Side-chain replacements in a minibinder against a ribbon-helix-helix protein

The target was a ribbon-helix-helix domain-containing protein from Sphingomonadaceae: MSPAITRAPSRSWTSNSLAARSSSSWPRCSIPNDPSVTAGGGITAPAGGFHGPVKRSITIAGHQTSISLEPIFWQALEAAAKRLALPLSALVAEIDAIRILADNPPNLASALRSWLFSADA

The starting design was a minibinder of 71 residues: SEERHRRRLDRVTAKIEDKMEEIRKKYGGKPDKMKKYEELSREFDRLWEEAEQGGPLRGLYLVLDDLNNFD

A model of the two together, with the target as the first chain:
């Protein structure tokens, strides 16, 4: 039984995510994907909260390139680079090389966010 | 306010980054231009750090002006 009546936002939105479903002993074999039923599924902030972009400088193809991304995206890029056994700069350079081949290329930060979304989806 | 300052920082930062990309595309094979580019990139880094810690944004707007007149 899901205690969907209990309000989750009585405190901070970075709350204890134990929203009812963690109390079940049965679903330890279930797929941890997006639940097909979002009963009481309020919109919540991402883990760690909302943050503005953070600028980092990365050398790409011999030039210092400044990129501004929100921390969640920096973390995702670092994780993707680790999974692919690439240095972060090499991963970014490969995505940049693909980006510039588009008919109307978005800026690099936009391309990185889109790539990360498609890679995690 | 702190939120307004951050929004303005983020906006000017994005404009500088876009302009620097344009310069890399246009002048990437020209060493004299790219030396000036790298000097502005270092100044951008320094001024961004200061602004992120609550310092004024004026220096960043000046860097943007320099990039707009890079030719």
């Amino acid at each position: 039984m899901s205690p969907a009546i209990t309000r989750a936002p009585s405190r901070s939105w970075t709350s204890n995510s134990l929203a009812a479903r963690s109390s079940s002993s049965w679903p330890r074999c279930s797929i941890p994907n997006d639940p097909s039923v979002t009963a009481g599924g309020g919109i919540t902030a991402p883990a760690g909260g909302f943050h503005g972009p953070v600028k980092r400088s990365i050398t790409i193809a011999g030039h210092q390139t400044s990129i501004s991304l929100e921390p969640i995206f920096w973390q995702a890029l670092e994780a993707a680079a680790k999974r692919l056994a690439l240095p972060l700069s090499a991963l970014v350079a490969e995505i940049d090389a693909i980006r510039i081949l588009a008919d109307n290329p978005p800026n690099l930060a936009s391309a990185l966010r889109s790539w990360l979304f498609s890679a995690d989806a | 306010s702190e939120e307004r300052h951050r929004r303005r920082l983020d906006r000017v930062t994005a404009k500088i980054e876009d302009k620097m990309e344009e310069i890399r595309k246009k002048y990437g094979g020209k060493p004299d231009k790219m030396k000036k580019y790298e000097e502005l990139s270092r100044e951008f880094d320094r001024l961004w750090e200061e602004a992120e810690q609550g310092g004024p944004l004026r220096g960043l707007y000046l860097v943007l002006d320099d990039l707009n007149n890079f030719d």

The site combined target strands, carrying K55, S57 and H63 through S68, with a helical region carrying D96, R99, I100 and L108, and the loop residues P53 and N107. The binder faced it with helices 1 and 2. All structures were computed, and every statement about binding is a prediction from a modelled interface rather than a measurement.

The first variant carried R6→W in binder helix 1, where the arginine had hydrogen-bonded to the backbone of target P53. It was predicted to bind far worse than the starting design. The binder could not be placed reliably, so the contacts gave no explanation, although a bulky, rigid indole may have been hard to accommodate beside the loop.

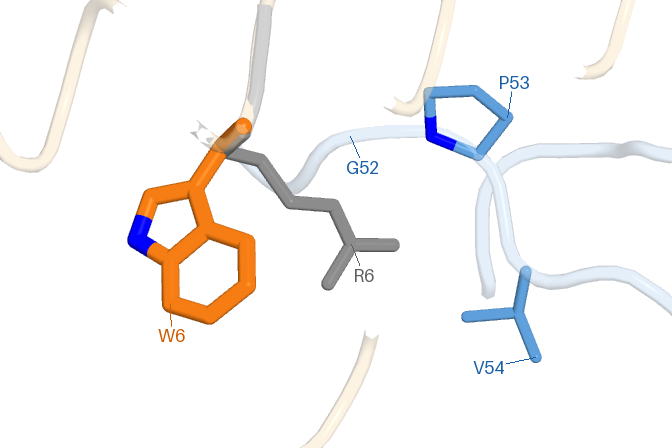
Binder R6→W beside target G52, P53 and V54, with the old side chain in gray, the new in orange and target residues in blue. Each close-up shows one of several predicted models, with close polar atoms joined by dashes; the description keeps to bonds found in a majority of the models.

In helix 2, S41→D replaced a serine that hydrogen-bonded to target Q64. Predicted binding stayed about the same, and the starting design was retained. The binder lay differently and the aspartate had no consistent partner, so this result said little about whether a charge suited the original position.

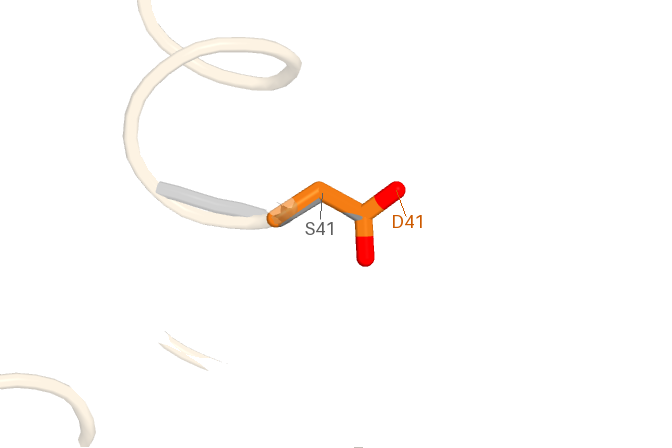
The S41→D replacement in the binder.

The replacement E17→N altered a helix 1 glutamate that rested against target S66 and I67 and hydrogen-bonded to the backbone and side chain of S68. The modelled interface deteriorated relative to the start. The binder adopted another arrangement, with no lasting contact from the asparagine. A shorter, neutral side chain probably could not reproduce the glutamate's bonds to the strand.

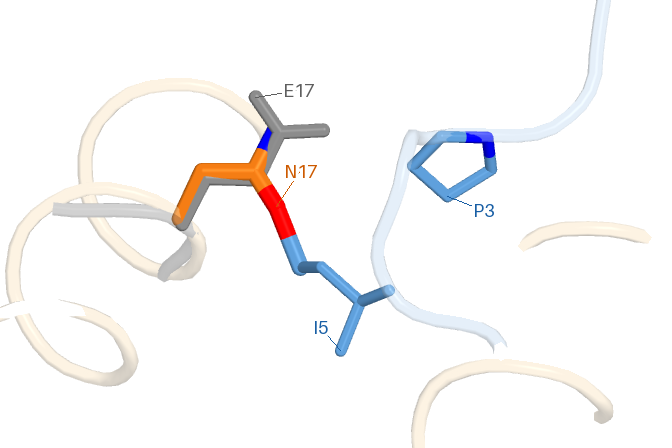
Binder E17→N, with target P3 and I5.

With F44→E, an acid replaced a helix 2 ring that lay against target K55 and S66. The calculation rated this variant about level with the start, and it was not kept. The glutamate still touched target K55 and now formed a salt bridge with it, while binder M20 met target S66. These contacts may have offset any loss of aromatic packing.

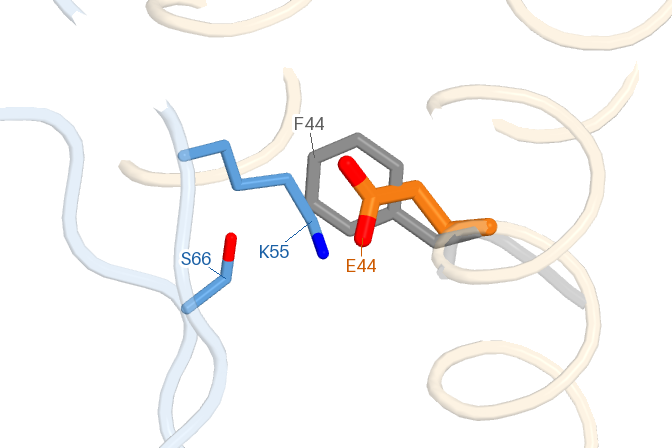
Binder F44→E, with target K55 and S66.

The K25→A variant shortened a helix 1 lysine whose positive charge sat near that of target R99. It was predicted to bind far better and became the best design so far. The alanine itself had no consistent contact, but binder E21 now lay against target L108 and hydrogen-bonded to its backbone, and binder R24 formed a salt bridge with target D96. Removing the repulsion probably allowed these neighbors to engage the target's helical region.

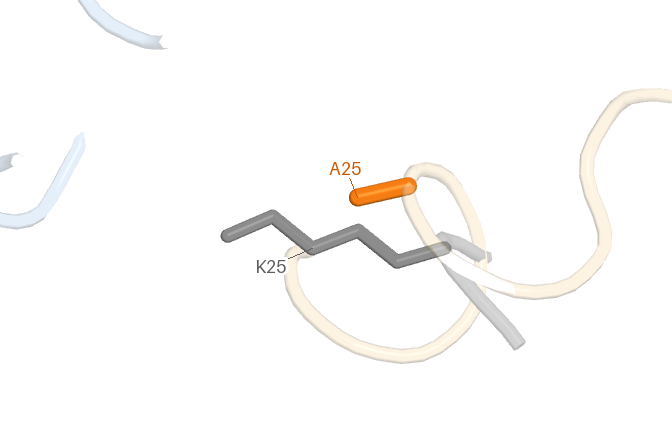
The K25→A replacement in the binder.

On that design, R6→H exchanged the arginine bonded to the backbone of target P53 for histidine. Predicted binding was essentially unchanged, and arginine was retained. The histidine made no regular contact, while binder E21 gained one with target N107. The bond to the loop thus seemed dispensable here, suggesting that the earlier tryptophan had done more than simply remove it.

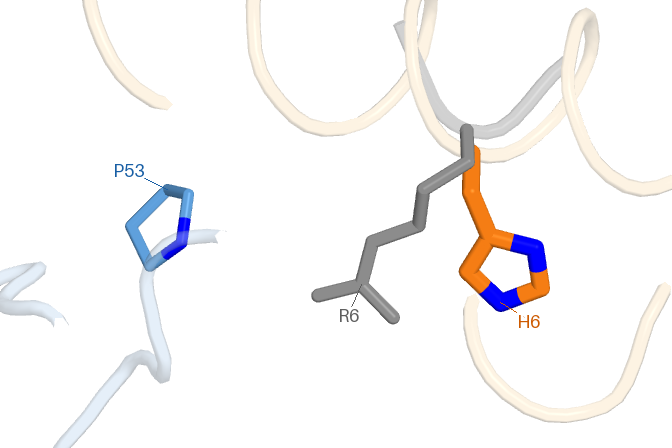
Binder R6→H, with target P53.

Next came R24→H, at a helix 1 arginine that touched target T65 and paired with D96, while also lying near the like charge of R99. The calculation strongly disfavored it against the best design so far. The binder sat differently and the histidine found no stable partner. Shorter and mostly uncharged, histidine was presumably unable to maintain the salt bridge.

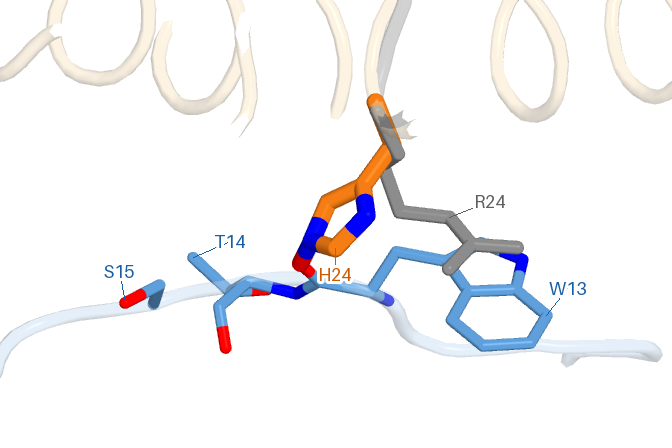
Binder R24→H, with target W13, T14 and S15.

The replacement D45→N neutralized a helix 2 aspartate that formed a salt bridge with target K55 and hydrogen bonds with S57 and Q64. It was predicted to impair binding greatly. The binder took up another position, leaving the asparagine without a regular partner. In this design, the charge pair may have been needed to hold helix 2 on the strands.

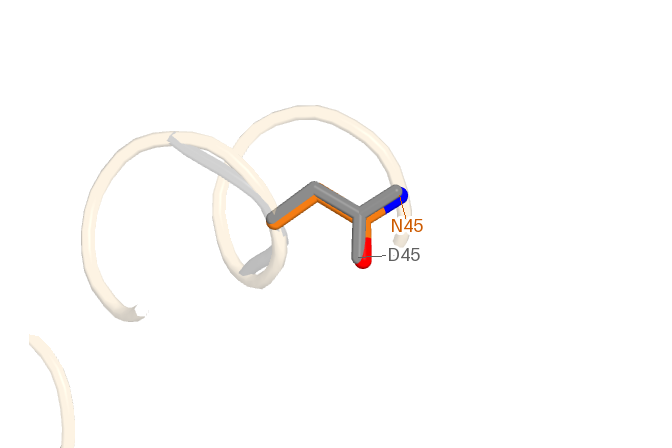
The D45→N replacement in the binder.

In D18→Y, an aromatic ring replaced a helix 1 aspartate that hydrogen-bonded to target N107. This variant was predicted to bind much worse than the best design so far. The binding arrangement changed, and the tyrosine made no persistent contact. A small hydrogen-bond acceptor probably suited the loop's amide better than a large ring did.

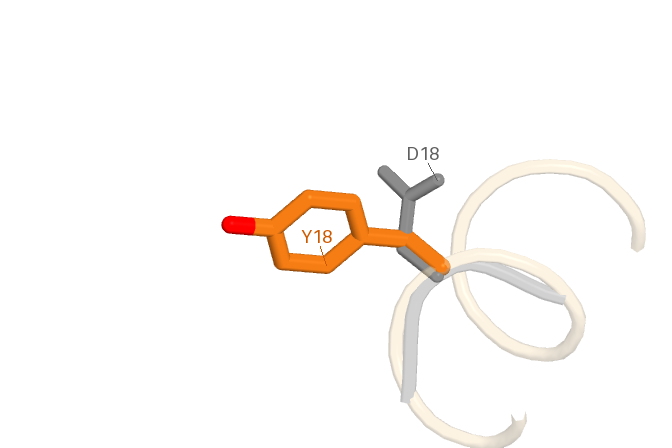
The D18→Y replacement in the binder.

The M34→T variant changed a helix 2 methionine that leaned on target H63. The modelled interface deteriorated sharply. No reliable placement emerged, leaving the cause uncertain, but a short, branched threonine would have had less reach toward the histidine ring and is generally less suited to a helix.

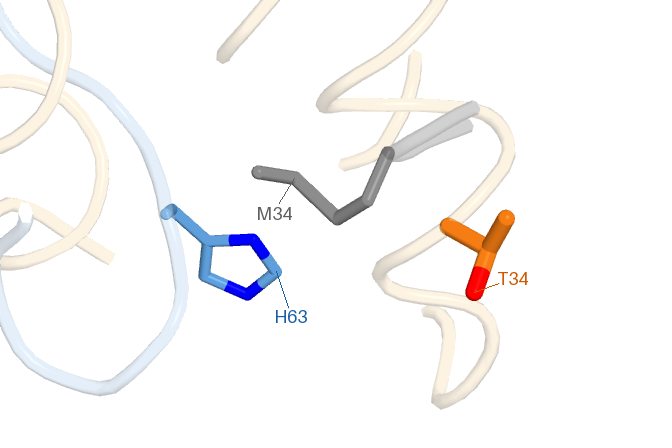
Binder M34→T, with target H63.

With T13→G, helix 1 lost a side chain that only grazed target K55 and S68. Binding was predicted to be far worse. The binder lay in a different arrangement, with no lasting contact at the glycine. The threonine's faint contacts hardly explained so large an effect, and glycine may instead have loosened the helix that presented binder E17 and D18.

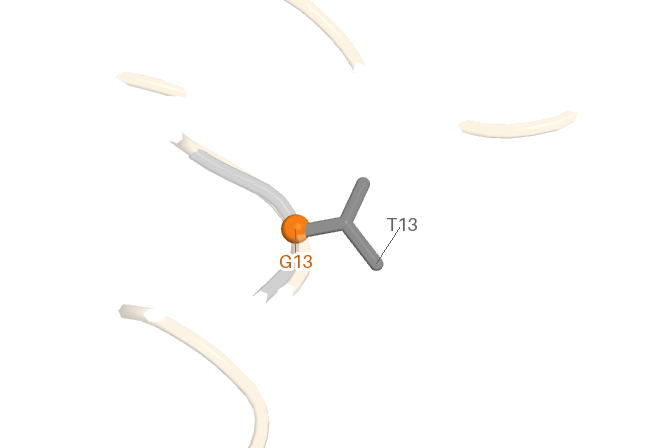
The T13→G replacement in the binder.

Still on the design carrying only K25→A, E21→D shortened the helix 1 acid that touched target L108 and hydrogen-bonded to its backbone. The calculation favored this variant, which became the best design so far. The aspartate preserved those interactions and lay against target N107, while its own backbone hydrogen-bonded to target R99. Binder A25 now met target I100 and binder E38 met target H63, although the bonds from binder R6 to target P53 and binder S41 to target Q64 disappeared. The shorter acid probably let helix 1 sit closer to the target's helical region.

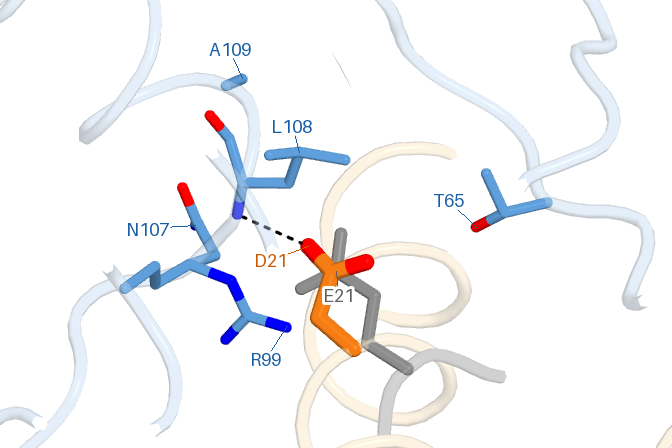
Binder E21→D, with target T65, R99, N107, L108 and A109.

With both replacements carried forward, F44→R substituted arginine for the ring lying against target K55 and S66. It was predicted to impair binding severely. The arginine brought a positive charge close to target K55, and hydrogen bonds were lost from binder D21, Y37 and D45 to target R99, Q64 and S57, respectively. Since glutamate had been tolerated here, charge repulsion was a likelier cause than loss of the ring.

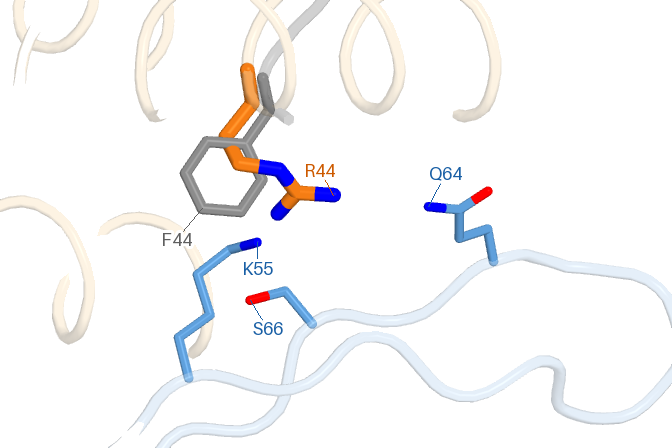
Binder F44→R, with target K55, Q64 and S66.

The D45→H variant put histidine in place of the aspartate that linked target K55, S57 and Q64. It was strongly disfavored relative to the best design so far. The binder shifted, and the histidine held none of those partners. Its bulkier ring probably could not match the geometry of this compact polar cluster.

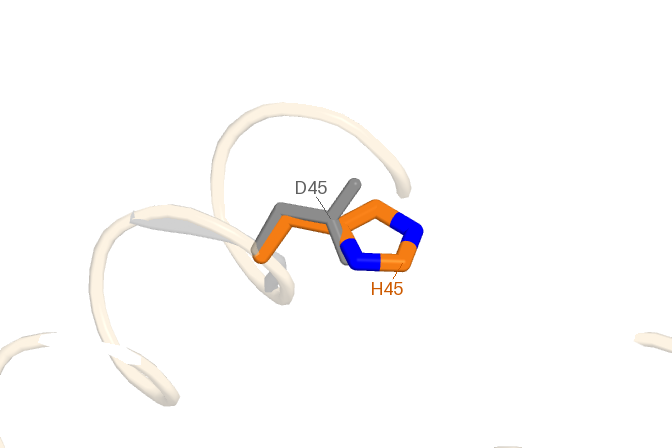
The D45→H replacement in the binder.

In helix 2, E38→V replaced a glutamate that lay against target H63 and hydrogen-bonded both to it and to the backbone of Q64. The calculation showed no clear preference, so glutamate stayed. Valine only brushed target H63, suggesting that the glutamate's bonds had brought little net benefit, perhaps because ordering a long, charged side chain has a cost.

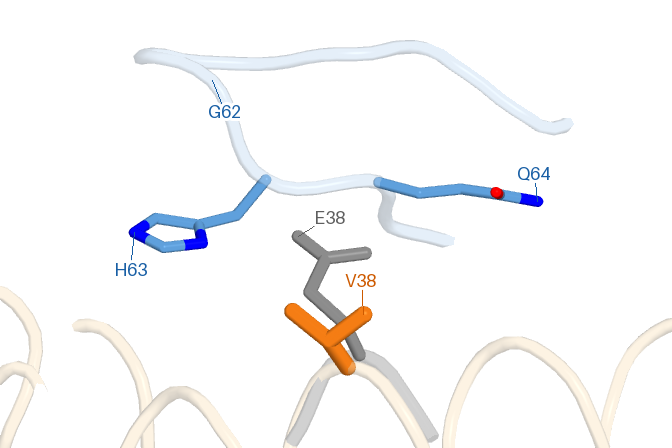
Binder E38→V, with target G62, H63 and Q64.

The replacement D45→N was then made in the design containing E21→D, where binder D45 again paired with target K55 and hydrogen-bonded to S57 and Q64. This time predicted binding held about level, though the variant was not adopted. The asparagine hydrogen-bonded to the same target residues without a salt bridge. Only E21→D distinguished this variant from the earlier D45→N, so a better-seated helix 1 may have made the charge on helix 2 less necessary.

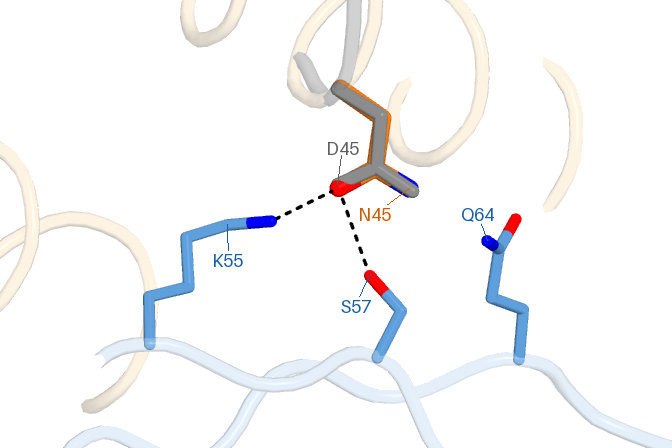
Binder D45→N, with target K55, S57 and Q64.

With F44→S, a small polar side chain replaced the ring that covered target K55 and S66. The variant was predicted to bind about as well as the best design so far, and phenylalanine was kept. Serine had no consistent contact; binder S41 regained its bond to target Q64, while binder D21 lost its backbone bond to target R99. The ring again appeared dispensable, which supported charge as the difficulty with arginine.

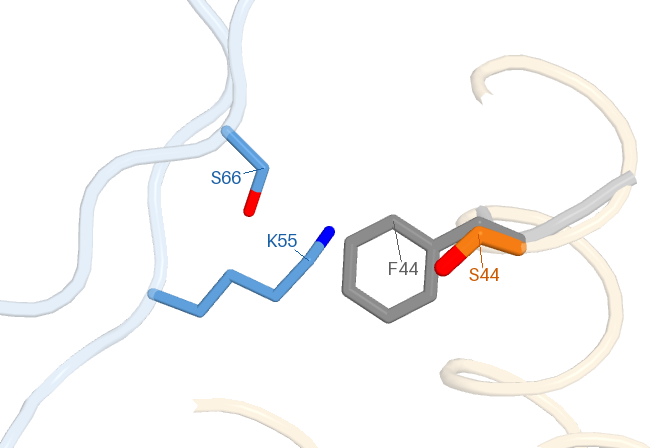
Binder F44→S, with target K55 and S66.

The E38→D variant shortened the helix 2 glutamate that engaged target H63 and the backbone of Q64. The modelled interface improved, and the replacement was kept. Aspartate retained the packing and hydrogen bond with target H63 but gave up the backbone bond, while binder Y37 gained a hydrogen bond to target T65. Unlike valine, the short acid preserved the histidine interaction, and it may have done so with less flexibility than glutamate and a better fit for the neighboring tyrosine.

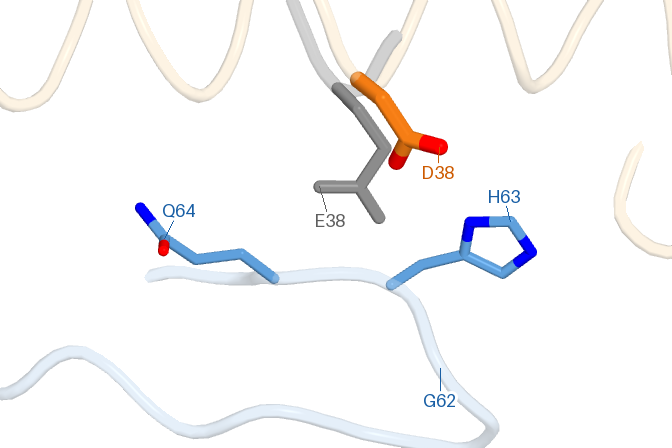
Binder E38→D, with target G62, H63 and Q64.

The best design overall combined K25→A, E21→D and E38→D and was predicted to bind far better than the start: SEERHRRRLDRVTAKIEDKMDEIRAKYGGKPDKMKKYDELSREFDRLWEEAEQGGPLRGLYLVLDDLNNFD

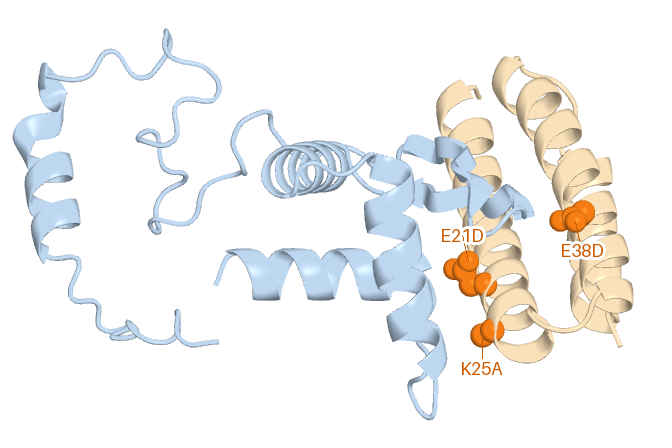
The whole final complex, with the target in pale blue, the binder in pale orange and the side chains that differ from the start as orange spheres.

Against this target, the predictions favored a largely polar face, rich in acids, spread over both binder helices. On helix 1, they favored glutamate at 17 to reach target S66 through S68, aspartate at 18 for target N107, aspartate at 21 against target L108, and arginine at 24 for target D96. At binder position 25, near target R99 and I100, a small, uncharged alanine was strongly preferred to lysine. On helix 2, they favored methionine at 34 and aspartate at 38 around target H63, with aspartate at 45 for target K55, S57 and Q64. Asparagine served at 45 only once E21→D was present.

Binder positions 6 and 44 were more permissive, the former accepting histidine and the latter glutamate or serine. The predictions argued against positive charge at binder positions 25 and 44, against tryptophan at 6, tyrosine at 18 and histidine at 24 or 45, and against shortening the side chains to glycine at 13, asparagine at 17 or threonine at 34.